Reading an Antibody Against an FHA Domain, One Replacement at a Time

The target is an FHA domain-containing protein from Bifidobacterium, and the binder is an antibody Fv, a heavy-chain variable domain paired with a light-chain one. No laboratory measurements enter this lesson: the structures and the effects on binding are all computed predictions.

Target sequence: MPSTLVLGRKPAPQRLQDMVLTVPDHTGTVSRSHARIEITEDGLWITDLGSTNGTRVIDAEGKENVLRPGRRFEVLGKSRIFLGDVECSIIMSIHGRARL

Starting design, heavy chain then light chain: VH: EVKLEESGGGLVQPGGSMKLSCVASGFENNGQLSNWVRQSPEKGLEWVAEIGGERLKYGTHYAESVKGRFTISRDDSKSSVYLQMNNLRPEDTGIYYCTRLEQISELYWGQGTLVTVSA VL: DIVLTQSPASLAVSLGQRATISCRASESLDGYGENTFNWFQQKPGQPPKLLIYSTSELASGVPARFSGSGSGTDFSLNIHPMEEDDIAMYFCQQWADPPWTFGGGTKLEIK

Co-folded model of the target and the binder:
């Protein structure tokens, strides 16, 4: 199974195998379960879980992608990820697991 | 208790106009994706239109069968979503539900309002 | 448009037995991820109610005798054991790509 992670202010797993990671949110813009990250053989994916303030992915060229809820989005290259107004960094290990 | 309440349905002649309203109450935040879905015996459940919240730039999408005739809109200060329906046709007849996505696990439906388009 | 073809249109199942409802998409949904395929239950005089979300997850308050599965173009809803409270219409739905589409529905009854 690919590695999976739910990010949020007070996240809960969507699947039994999901890890959770609390995002510190002094802005008040991060939902309880905000986004789900998947690491697969084919890459890194993010899905907005219906968050109130949305998820944005800004690519290396500065193009902003506002994610459609529920629809998985491939994160390419050195991209910046925003949960509401909070920027999150994701570090992929040599074993394919994401870390913040 | 969360609640979606539609209003504005009724009987209208073909070519007429009608505006539906959906008022949300009990929710802590504005919805980020709201929809109108209609139901008829002939066509079953049929998606009509969607509107996103502020962070989705209030983006809209419409079913092809209503594009150009219907306009979805929202007023977050009134916790309301609207559907302006123009040039109505008999095939627009049905129960119109508003829906609101709170999270992917929580899709809420109102009780519906009946629209009848008949001569 | 992604067309959902639901079968059967009507199904009668004895109490305690298994009911299986199928939904086939006109194109693979795999590229959108698993989170945009749902099942709804609708009882007479009521709006639809979310039953299964994200292909296989039970909505709040839905008993464990319901289960969903599938990928690609083929999805199914299972009810086991069948109970009287399960008499209803059932609809599949995709909301990955507008237009959002629904299956034609399956009327589930007790045999």
């Amino acid at each position: 199974m690919p590695s999976t992670l739910v990010l949020g202010r007070k996240p809960a797993p969507q699947r039994l195998q999901d890890m959770v990671l609390t995002v510190p949110d002094h802005t008040g813009t991060v939902s309880r379960s905000h986004a789900r990250i998947e690491i697969t053989e084919d890459g890194l994916w993010i899905t907005d879980l219906g968050s109130t303030n949305g998820t944005r992915v800004i690519d290396a060229e500065g193009k902003e992608n506002v994610l459609r809820p529920g629809r998985r989005f491939e994160v390419l290259g050195k991209s910046r990820i925003f949960l509401g107004d909070v920027e999150c960094s994701i570090i992929m290990s040599i074993h394919g697991r994401a870390r913040l | 208790e969360v609640k979606l309440e539609e209003s504005g349905g009724g009987l209208v002649q073909p070519g007429g106009s009608m505006k539906l309203s959906c008022v949300a109450s009990g929710f802590e935040n504005n919805g980020q994706l709201s929809n109108w879905v209609r139901q008829s015996p002939e066509k079953g459940l049929e998606w009509v239109a969607e509107i996103g919240g502020e962070r989705l730039k209030y983006g809209t999408h419409y079913a092809e069968s209503v594009k150009g005739r219907f306009t979805i809109s929202r007023d977050d200060s009134k916790s309301s979503v609207y559907l302006q329906m123009n040039n109505l046709r008999p095939e627009d007849t049905g129960i119109y539900y508003c829906t609101r996505l709170e999270q992917i696990s929580e899709l809420y439906w109102g009780q519906g309002t009946l629209v009848t388009v008949s001569a | 448009d992604i067309v959902l073809t639901q079968s059967p249109a009507s199904l009668a199942v004895s109490l305690g037995q298994r009911a299986t409802i199928s939904c086939r998409a006109s194109e693979s949904l795999d590229g959108y991820g698993e989170n945009t395929f749902n099942w709804f239950q609708q009882k007479p005089g009521q709006p639809p109610k979310l039953l299964i979300y994200s292909t296989s997850e039970l909505a709040s308050g839905v008993p464990a005798r319901f289960s969903g599965s599938g990928s690609g173009t083929d999805f199914s809803l299972n009810i086991h054991p069948m109970e009287e409270d399960d008499i209803a219409m059932y609809f599949c739905q995709q909301w990955a790509d507008p237009p959002w589409t629904f299956g034609g529905g399956t009327k589930l009854e007790i045999k």

Residues are numbered sequentially along each chain. How does the starting design sit? In the model, both chains grip a loop-rich face of the target that is crowded with arginine. Heavy-chain Glu50 forms a salt bridge with target Arg68, while heavy-chain Leu56 and Leu101 rest on target Pro69. Heavy-chain Ile104 pairs backbone to backbone with target Leu49. On the other side, light-chain Glu34 and Glu57 reach target Arg15, light-chain Asp97 holds target Arg71, and light-chain Trp95 covers target Pro69 and Gly70. Each variant below changes the current lead, which at first is this design.

1. Q: Light-chain Ser54, in CDR-L2, hydrogen-bonds to target Gln14, and its backbone bonds to target Arg15. Would Ser54 to Leu hurt how this binder sticks to the target?
A: Yes, it's predicted to hurt, and by a large margin, so Ser54 stays. The model settles on no trustworthy placement for the variant, so there are no new contacts to read. Leucine is bulkier than serine, and crowding is a likely reason.

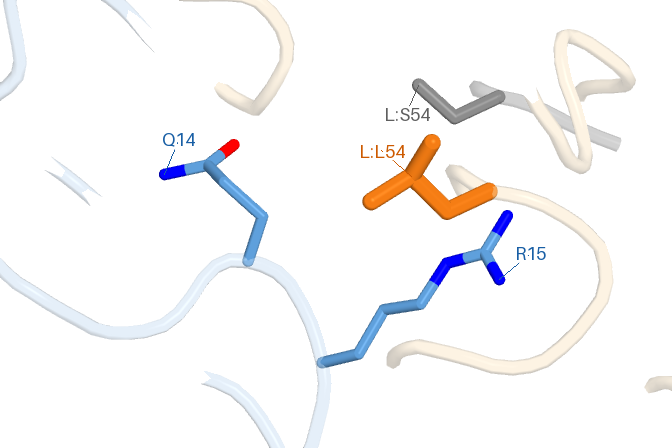
Light-chain Ser54 to Leu near target Gln14 and Arg15, with the old side chain gray, the new one orange and the target blue. Dashes in these pictures mark polar contacts in a single prediction; some don't hold up in repeat predictions, and the text doesn't count them.

2. Q: Heavy-chain Gln32, in CDR-H1, hydrogen-bonds through its side chain to the backbone of target Ser51. Would the Gln32 to Pro variant outcompete the current lead for the target?
A: Yes, plausibly it would; the predicted improvement is plain, and Pro32 is carried forward. The hydrogen bond goes, and the proline rests against target Gly50 instead. Perhaps a compact, nonpolar side chain suits this spot better than a longer polar one.

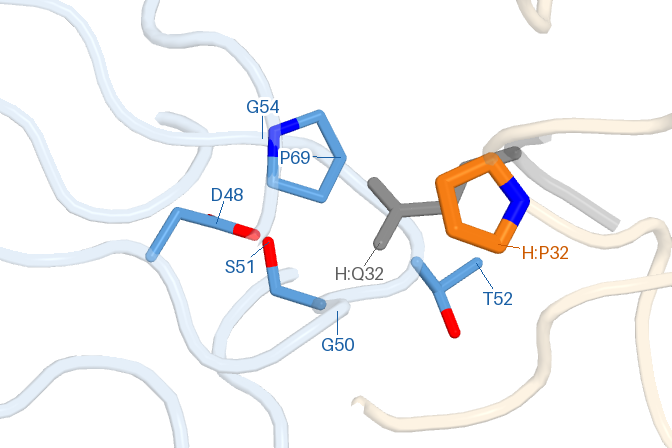
Heavy-chain Gln32 to Pro, with target Asp48, Gly50, Ser51, Thr52, Gly54 and Pro69.

3. Q: Return to light-chain Ser54, still bonded to target Gln14 and, through its backbone, to Arg15. Rate Ser54 to His as a modification to the binder's binding.
A: Harmful, most likely, and severely so; the current lead keeps Ser54. Again the model offers no dependable arrangement to inspect. Histidine, unlike leucine, is polar, yet it fares badly too. Size is what the two share, so bulk remains the simpler inference.

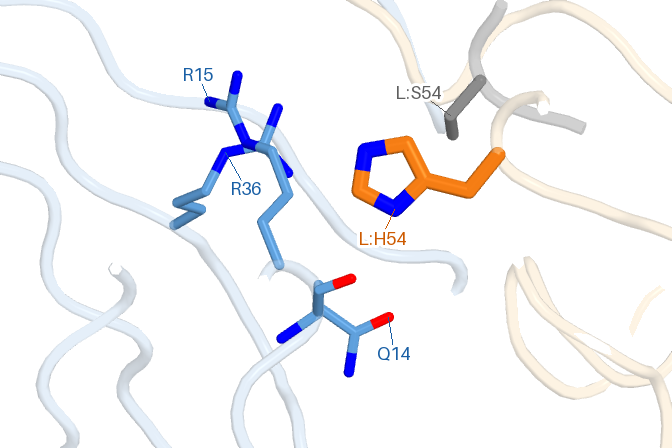
Light-chain Ser54 to His, with target Gln14, Arg15 and Arg36.

4. Q: Light-chain Thr36, in CDR-L1, sits against target Gly70. Would Thr36 to Lys be a gain or a loss for binding to the target?
A: A loss, and a large one by prediction; Thr36 stays. No reliable pose emerges, so the contacts cannot explain it. One plausible reason is charge: lysine brings a positive group close to target Arg71.

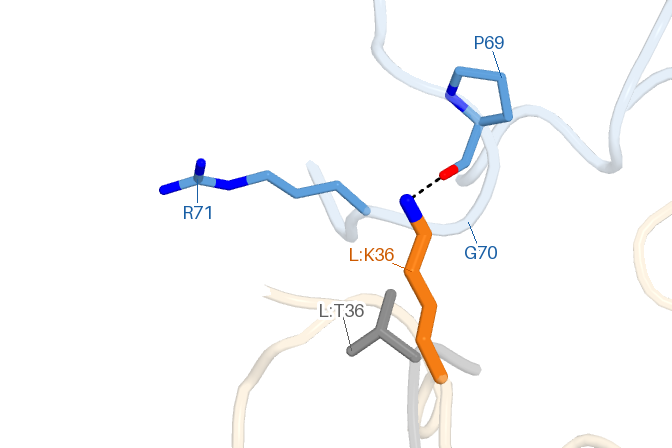
Light-chain Thr36 to Lys, with target Pro69, Gly70 and Arg71.

5. Q: Now two replacements together. Heavy-chain Leu56, in CDR-H2, lies on target Pro69, and light-chain Trp95, in CDR-L3, covers Pro69 and Gly70. Would Leu56 to Met with Trp95 to Asp hurt how this binder sticks to the target?
A: Yes, the pair is predicted to hurt badly, and neither is kept. The model gives no credible view of the new contacts. Trading a large aromatic for a small charged residue may well cost nonpolar contact, but this variant cannot say how the blame divides.

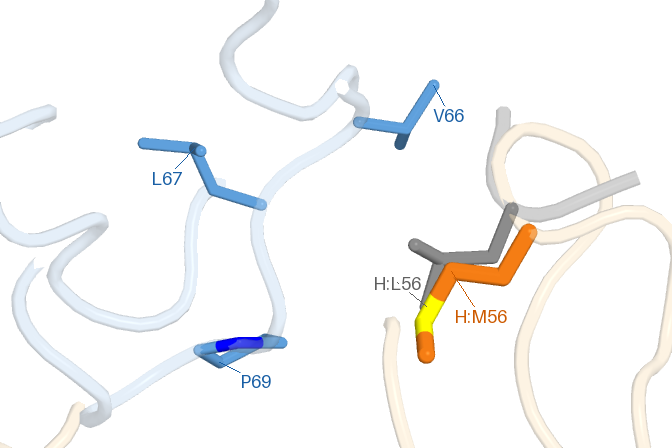
Heavy-chain Leu56 to Met, with target Val66, Leu67 and Pro69.

6. Q: Light-chain Asp30, in CDR-L1, only grazes target Arg72, while light-chain Ser54 keeps its bonds to target Gln14 and Arg15. Would the variant with Asp30 to Glu and Ser54 to Asn outcompete the current lead for the target?
A: No, plausibly it would lose, and heavily; both old residues stay. The modelled pose is too uncertain to interpret. Both new side chains are larger than the old ones, which may matter, but the two effects cannot be separated.

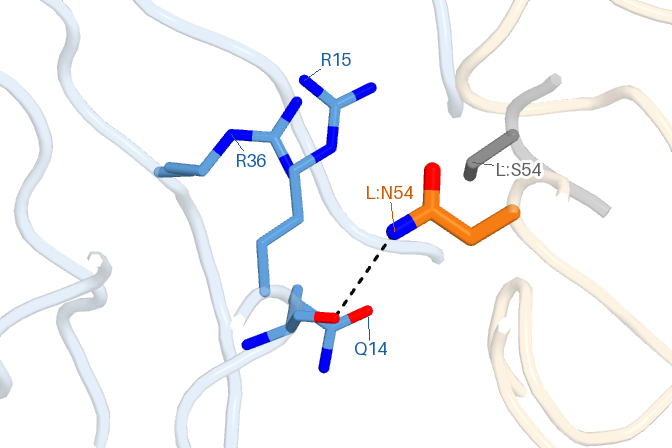
Light-chain Ser54 to Asn, with target Gln14, Arg15 and Arg36.

7. Q: Heavy-chain Glu102, in CDR-H3, has only a glancing contact with target Gly50. Rate Glu102 to Ser as a modification to the binder's binding.
A: Harmful, most likely, and strongly so, which keeps Glu102 in place. Serine touches Gly50 just as lightly. Elsewhere, light-chain Asn35 and Ser54 lose their hydrogen bonds to target Gln14, and light-chain Ala96 loses its backbone bond to target Arg71. Heavy-chain Asn29 gains a hydrogen bond to target Thr52, and heavy-chain Leu56 now meets target Val66. The local contact doesn't explain the drop; losing a negative charge before an arginine-rich target is one possibility.

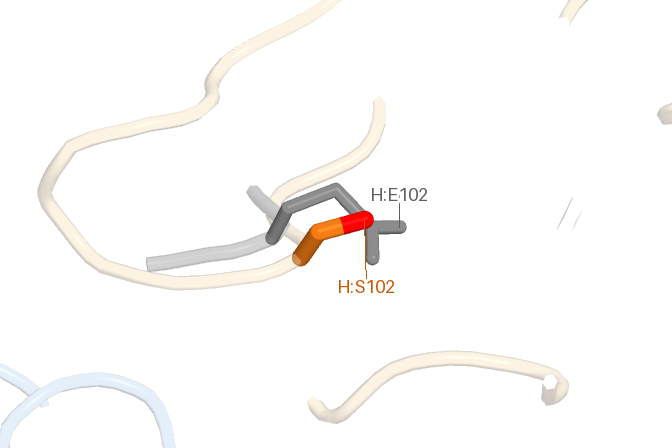
Heavy-chain Glu102 to Ser, where no target residue is close enough to be drawn.

8. Q: Heavy-chain Arg55, in CDR-H2, lies on target Asn53 and forms a salt bridge with target Asp85. Would Arg55 to Asn be a gain or a loss for binding to the target?
A: Neither one, by prediction; the two look about level, and the current lead keeps Arg55. Asparagine gives up the salt bridge but rests on target Asn53 and Gly54. Perhaps that closer contact offsets the lost charge pairing.

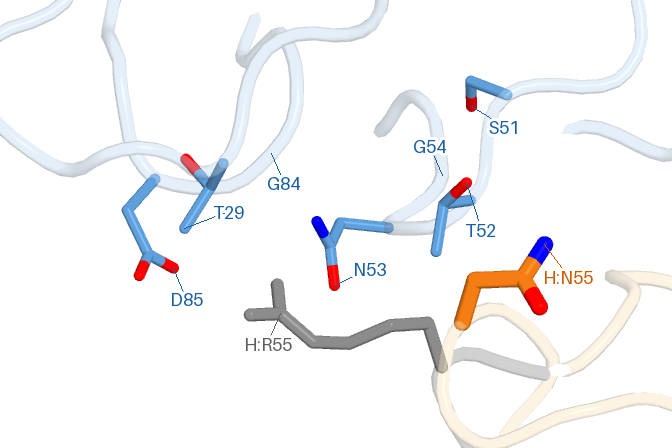
Heavy-chain Arg55 to Asn, with target Thr29, Ser51, Thr52, Asn53, Gly54, Gly84 and Asp85.

9. Q: Light-chain Asn35, in CDR-L1, hydrogen-bonds to target Gln14 and rests on Gly70; light-chain Glu57, in CDR-L2, forms a salt bridge with target Arg15. Would Asn35 to Asp with Glu57 to Gln hurt how this binder sticks to the target?
A: No, the pair should help, and plainly, so Asp35 and Gln57 both join the current lead. Asp35 forms a salt bridge with target Arg36 and stays on Gly70, while Gln57 only brushes Gln14 and Arg15. Light-chain Asp30 gains a backbone bond to target Arg72. In exchange, light-chain Glu34 loses its salt bridge with Arg36, and Ser54 loses both its bonds. The new charge pairing is a likely contributor, though neither replacement is tested alone.

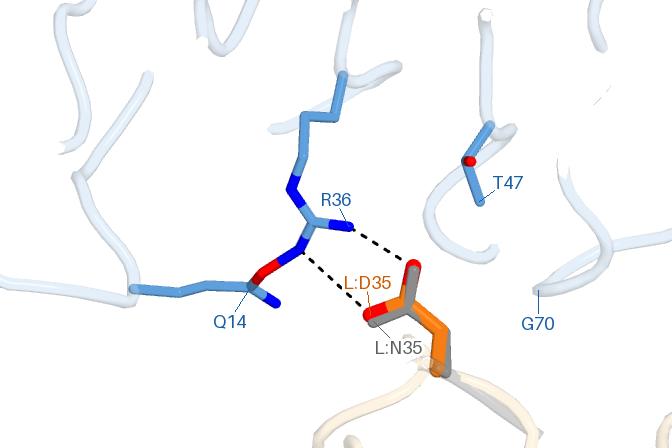
Light-chain Asn35 to Asp, with target Gln14, Arg36, Thr47 and Gly70.

10. Q: Heavy-chain Pro32 rests on target Gly50. Would the Pro32 to Gly variant outcompete the current lead for the target?
A: No, plausibly it would lose, by a plain margin, so Pro32 stays. Glycine merely grazes target Thr52. Heavy-chain Leu101 picks up Gly50, but heavy-chain Asn29, Arg55 and Leu56 lose contacts with Thr52, Asn53 and Pro69. With no side chain, glycine probably offers too little surface here.

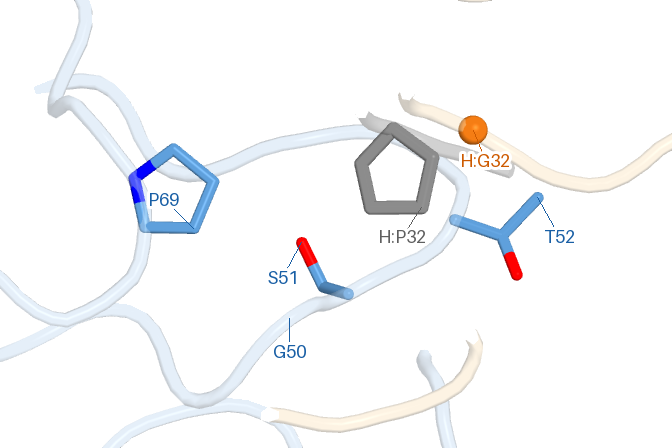
Heavy-chain Pro32 to Gly, with target Gly50, Ser51, Thr52 and Pro69.

11. Q: Light-chain Asp97, in CDR-L3, packs against target Arg71 and forms a salt bridge with it. Rate Asp97 to Glu as a modification to the binder's binding.
A: Neutral, most likely, and the current lead keeps Asp97. Glutamate holds the salt bridge, though light-chain Thr36 drops its contact with Gly70. Both residues are negatively charged, which probably explains the tie.

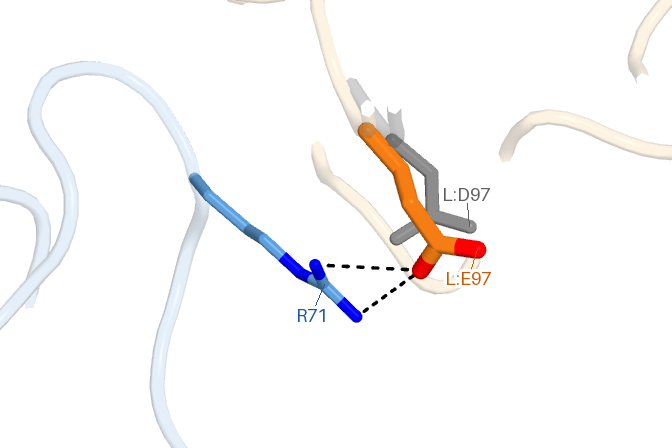
Light-chain Asp97 to Glu beside target Arg71.

12. Q: Light-chain Tyr32, in CDR-L1, lies on target Arg71 and pairs backbone to backbone with Arg72. Would Tyr32 to Leu be a gain or a loss for binding to the target?
A: A loss, and a large one by prediction; Tyr32 stays. Leucine keeps the backbone pairing but not the contact with Arg71, and light-chain Ala96 loses its backbone bond to that same arginine. Heavy-chain Pro32 gains contact with Pro69. The missing aromatic ring is the likely reason.

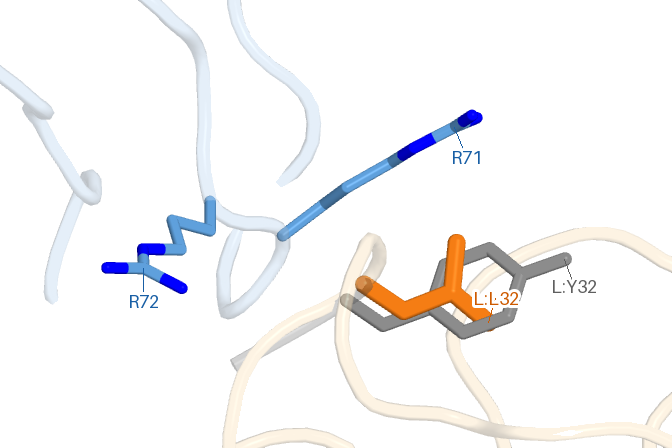
Light-chain Tyr32 to Leu, with target Arg71 and Arg72.

13. Q: Light-chain Trp95 covers target Pro69 and Gly70. Would Trp95 to Phe hurt how this binder sticks to the target?
A: Yes, it's predicted to hurt, plainly though not drastically, so Trp95 stays. Phenylalanine hardly reaches Pro69 and Gly70, and heavy-chain Leu56 loses Pro69, while light-chain Asp35 gains contact with target Thr47. Phenylalanine is aromatic too, but smaller, so lost surface is a fair inference.

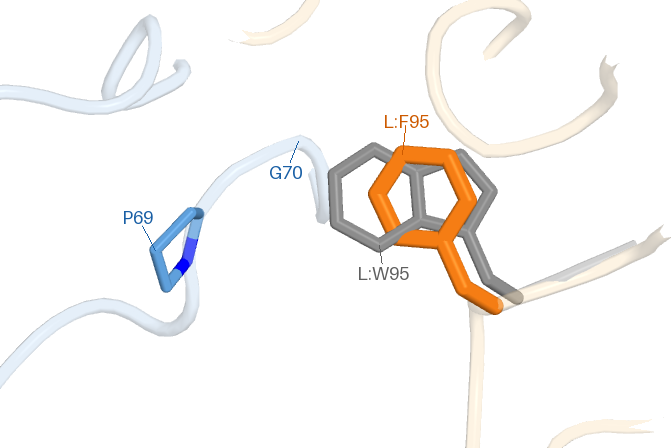
Light-chain Trp95 to Phe, with target Pro69 and Gly70.

14. Q: Heavy-chain Pro32 sits on target Gly50, and light-chain Tyr32 on Arg71, with its backbone paired to Arg72. Would the variant with Pro32 to Gln and Tyr32 to Glu outcompete the current lead for the target?
A: No, plausibly it would lose by a wide margin, and both old residues stay. No placement is firm enough to examine. Losing the aromatic ring may weigh heavily even though glutamate brings a negative charge, but the pair hides each share.

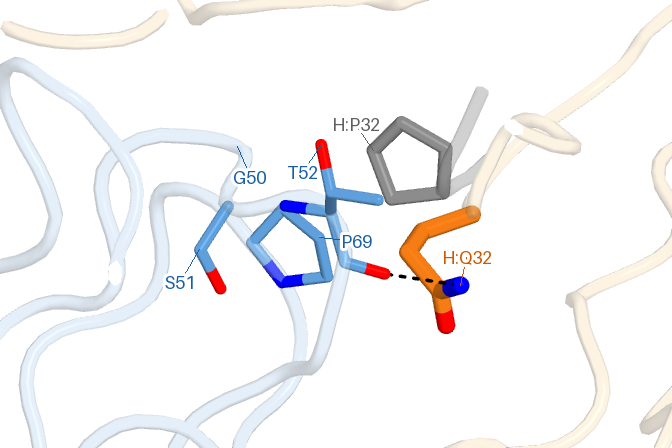
Heavy-chain Pro32 to Gln, with target Gly50, Ser51, Thr52 and Pro69.

15. Q: Light-chain Tyr32 again, on target Arg71 and paired with Arg72. Rate Tyr32 to Thr as a modification to the binder's binding.
A: Harmful, most likely, and severely; Tyr32 remains. Threonine touches Arg72 but loses Arg71 and the backbone pairing. Light-chain Gln57 gains contacts with target Gln14, while heavy-chain Leu101 and light-chain Asp30 and Asp35 lose theirs with Pro69, Arg72 and Gly70. Threonine is small and not aromatic, so it probably cannot replace the ring.

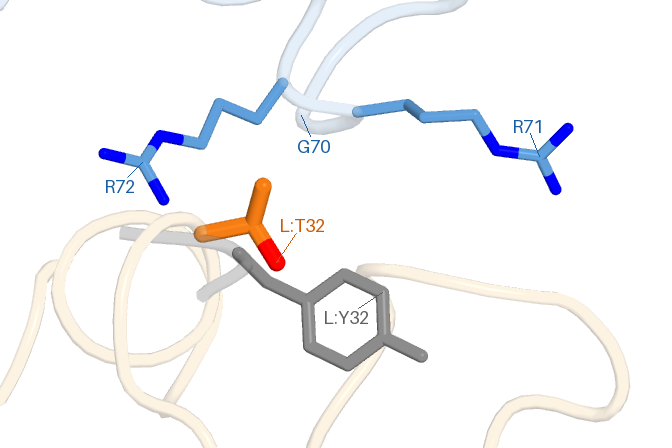
Light-chain Tyr32 to Thr, the old binder laid onto the new pose, with target Gly70, Arg71 and Arg72.

16. Q: Heavy-chain Pro32 touches target Gly50, and light-chain Asp30 makes a backbone bond to Arg72. Would Pro32 to Gln with Asp30 to Gln be a gain or a loss for binding to the target?
A: A loss, and a large one by prediction; neither is adopted. The model cannot place the variant with confidence. One replacement removes a negative charge near an arginine, the other a compact nonpolar residue; which matters more stays open.

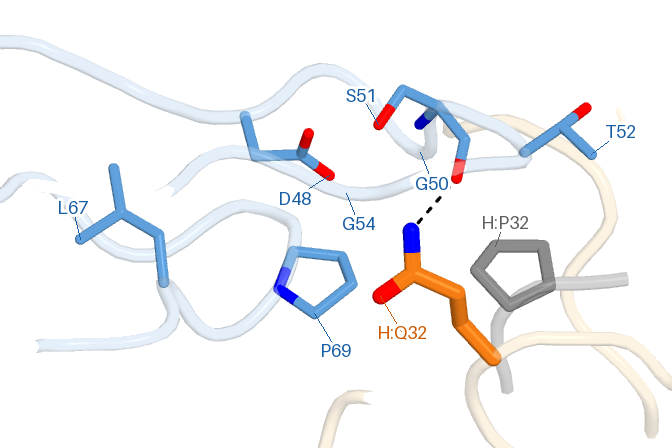
Heavy-chain Pro32 to Gln, with target Asp48, Gly50, Ser51, Thr52, Gly54, Leu67 and Pro69.

17. Q: Heavy-chain Arg55 now hydrogen-bonds to the backbone of target Asn53, packs against that residue and pairs with Asp85. Would Arg55 to Asn hurt how this binder sticks to the target?
A: No, it should help, actually, by a plain predicted margin, and Asn55 enters the current lead. Asparagine keeps only the packing on Asn53, and heavy-chain Asn29 lets go of target Thr52. These contacts don't explain the gain, nor why the same replacement looked neutral in an earlier lead.

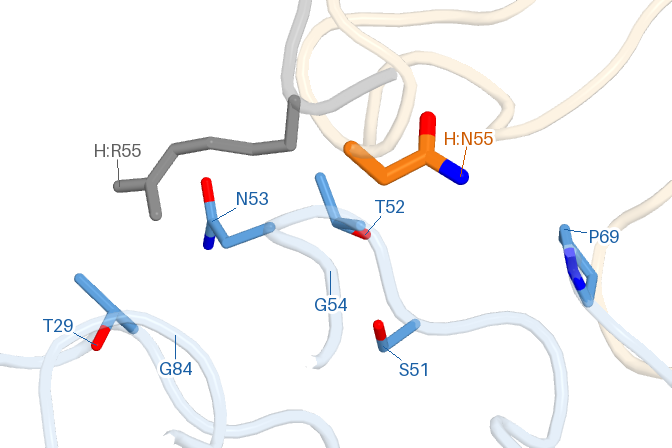
Heavy-chain Arg55 to Asn, with target Thr29, Ser51, Thr52, Asn53, Gly54, Pro69 and Gly84.

The last lead is the overall best. It carries heavy-chain Pro32 and Asn55 with light-chain Asp35 and Gln57, and is predicted to bind far better than the starting design.

Final design, heavy chain then light chain: VH: EVKLEESGGGLVQPGGSMKLSCVASGFENNGPLSNWVRQSPEKGLEWVAEIGGENLKYGTHYAESVKGRFTISRDDSKSSVYLQMNNLRPEDTGIYYCTRLEQISELYWGQGTLVTVSA VL: DIVLTQSPASLAVSLGQRATISCRASESLDGYGEDTFNWFQQKPGQPPKLLIYSTSQLASGVPARFSGSGSGTDFSLNIHPMEEDDIAMYFCQQWADPPWTFGGGTKLEIK

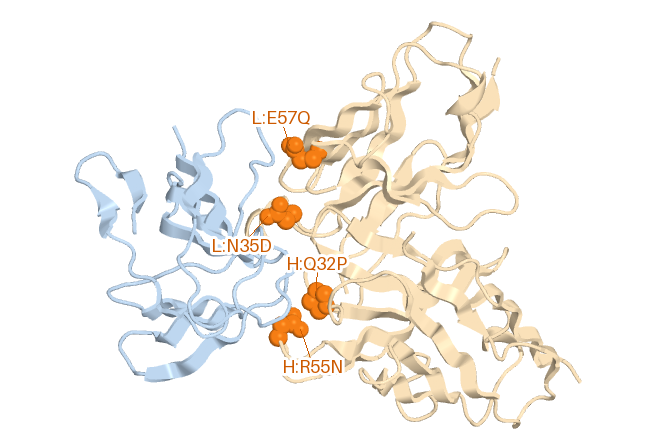
The whole final complex, target pale blue and binder pale orange, with the side chains that differ from the start as orange spheres.

What, then, does this target want from a binder? The predictions favor negative charge facing its arginines. Light-chain position 97 accepts either acid against Arg71, and light-chain Asp35 reaches Arg36, though its benefit is tested only alongside Gln57. Heavy-chain Glu50 and light-chain Glu34 hold Arg68 and Arg15 in the final model, but neither is ever varied. Heavy-chain Glu102 seems worth keeping, for reasons the contacts leave unclear.

They also favor broad aromatics in two light-chain places: tyrosine at 32, over Arg71, and tryptophan at 95, over Pro69 and Gly70. Light-chain position 54 favors small serine, even though its bonds are absent from the final model; avoid leucine and histidine there, and treat asparagine with caution, since it is tried only in a pair. At light-chain position 36, keep threonine and avoid lysine.

On the heavy chain, position 32 favors compact proline over glutamine or glycine. Asparagine at 55 is favored in the final setting, but its value depends on the surrounding design. Leu56 and Leu101 supply nonpolar contact with Pro69; methionine at 56 is never tested alone.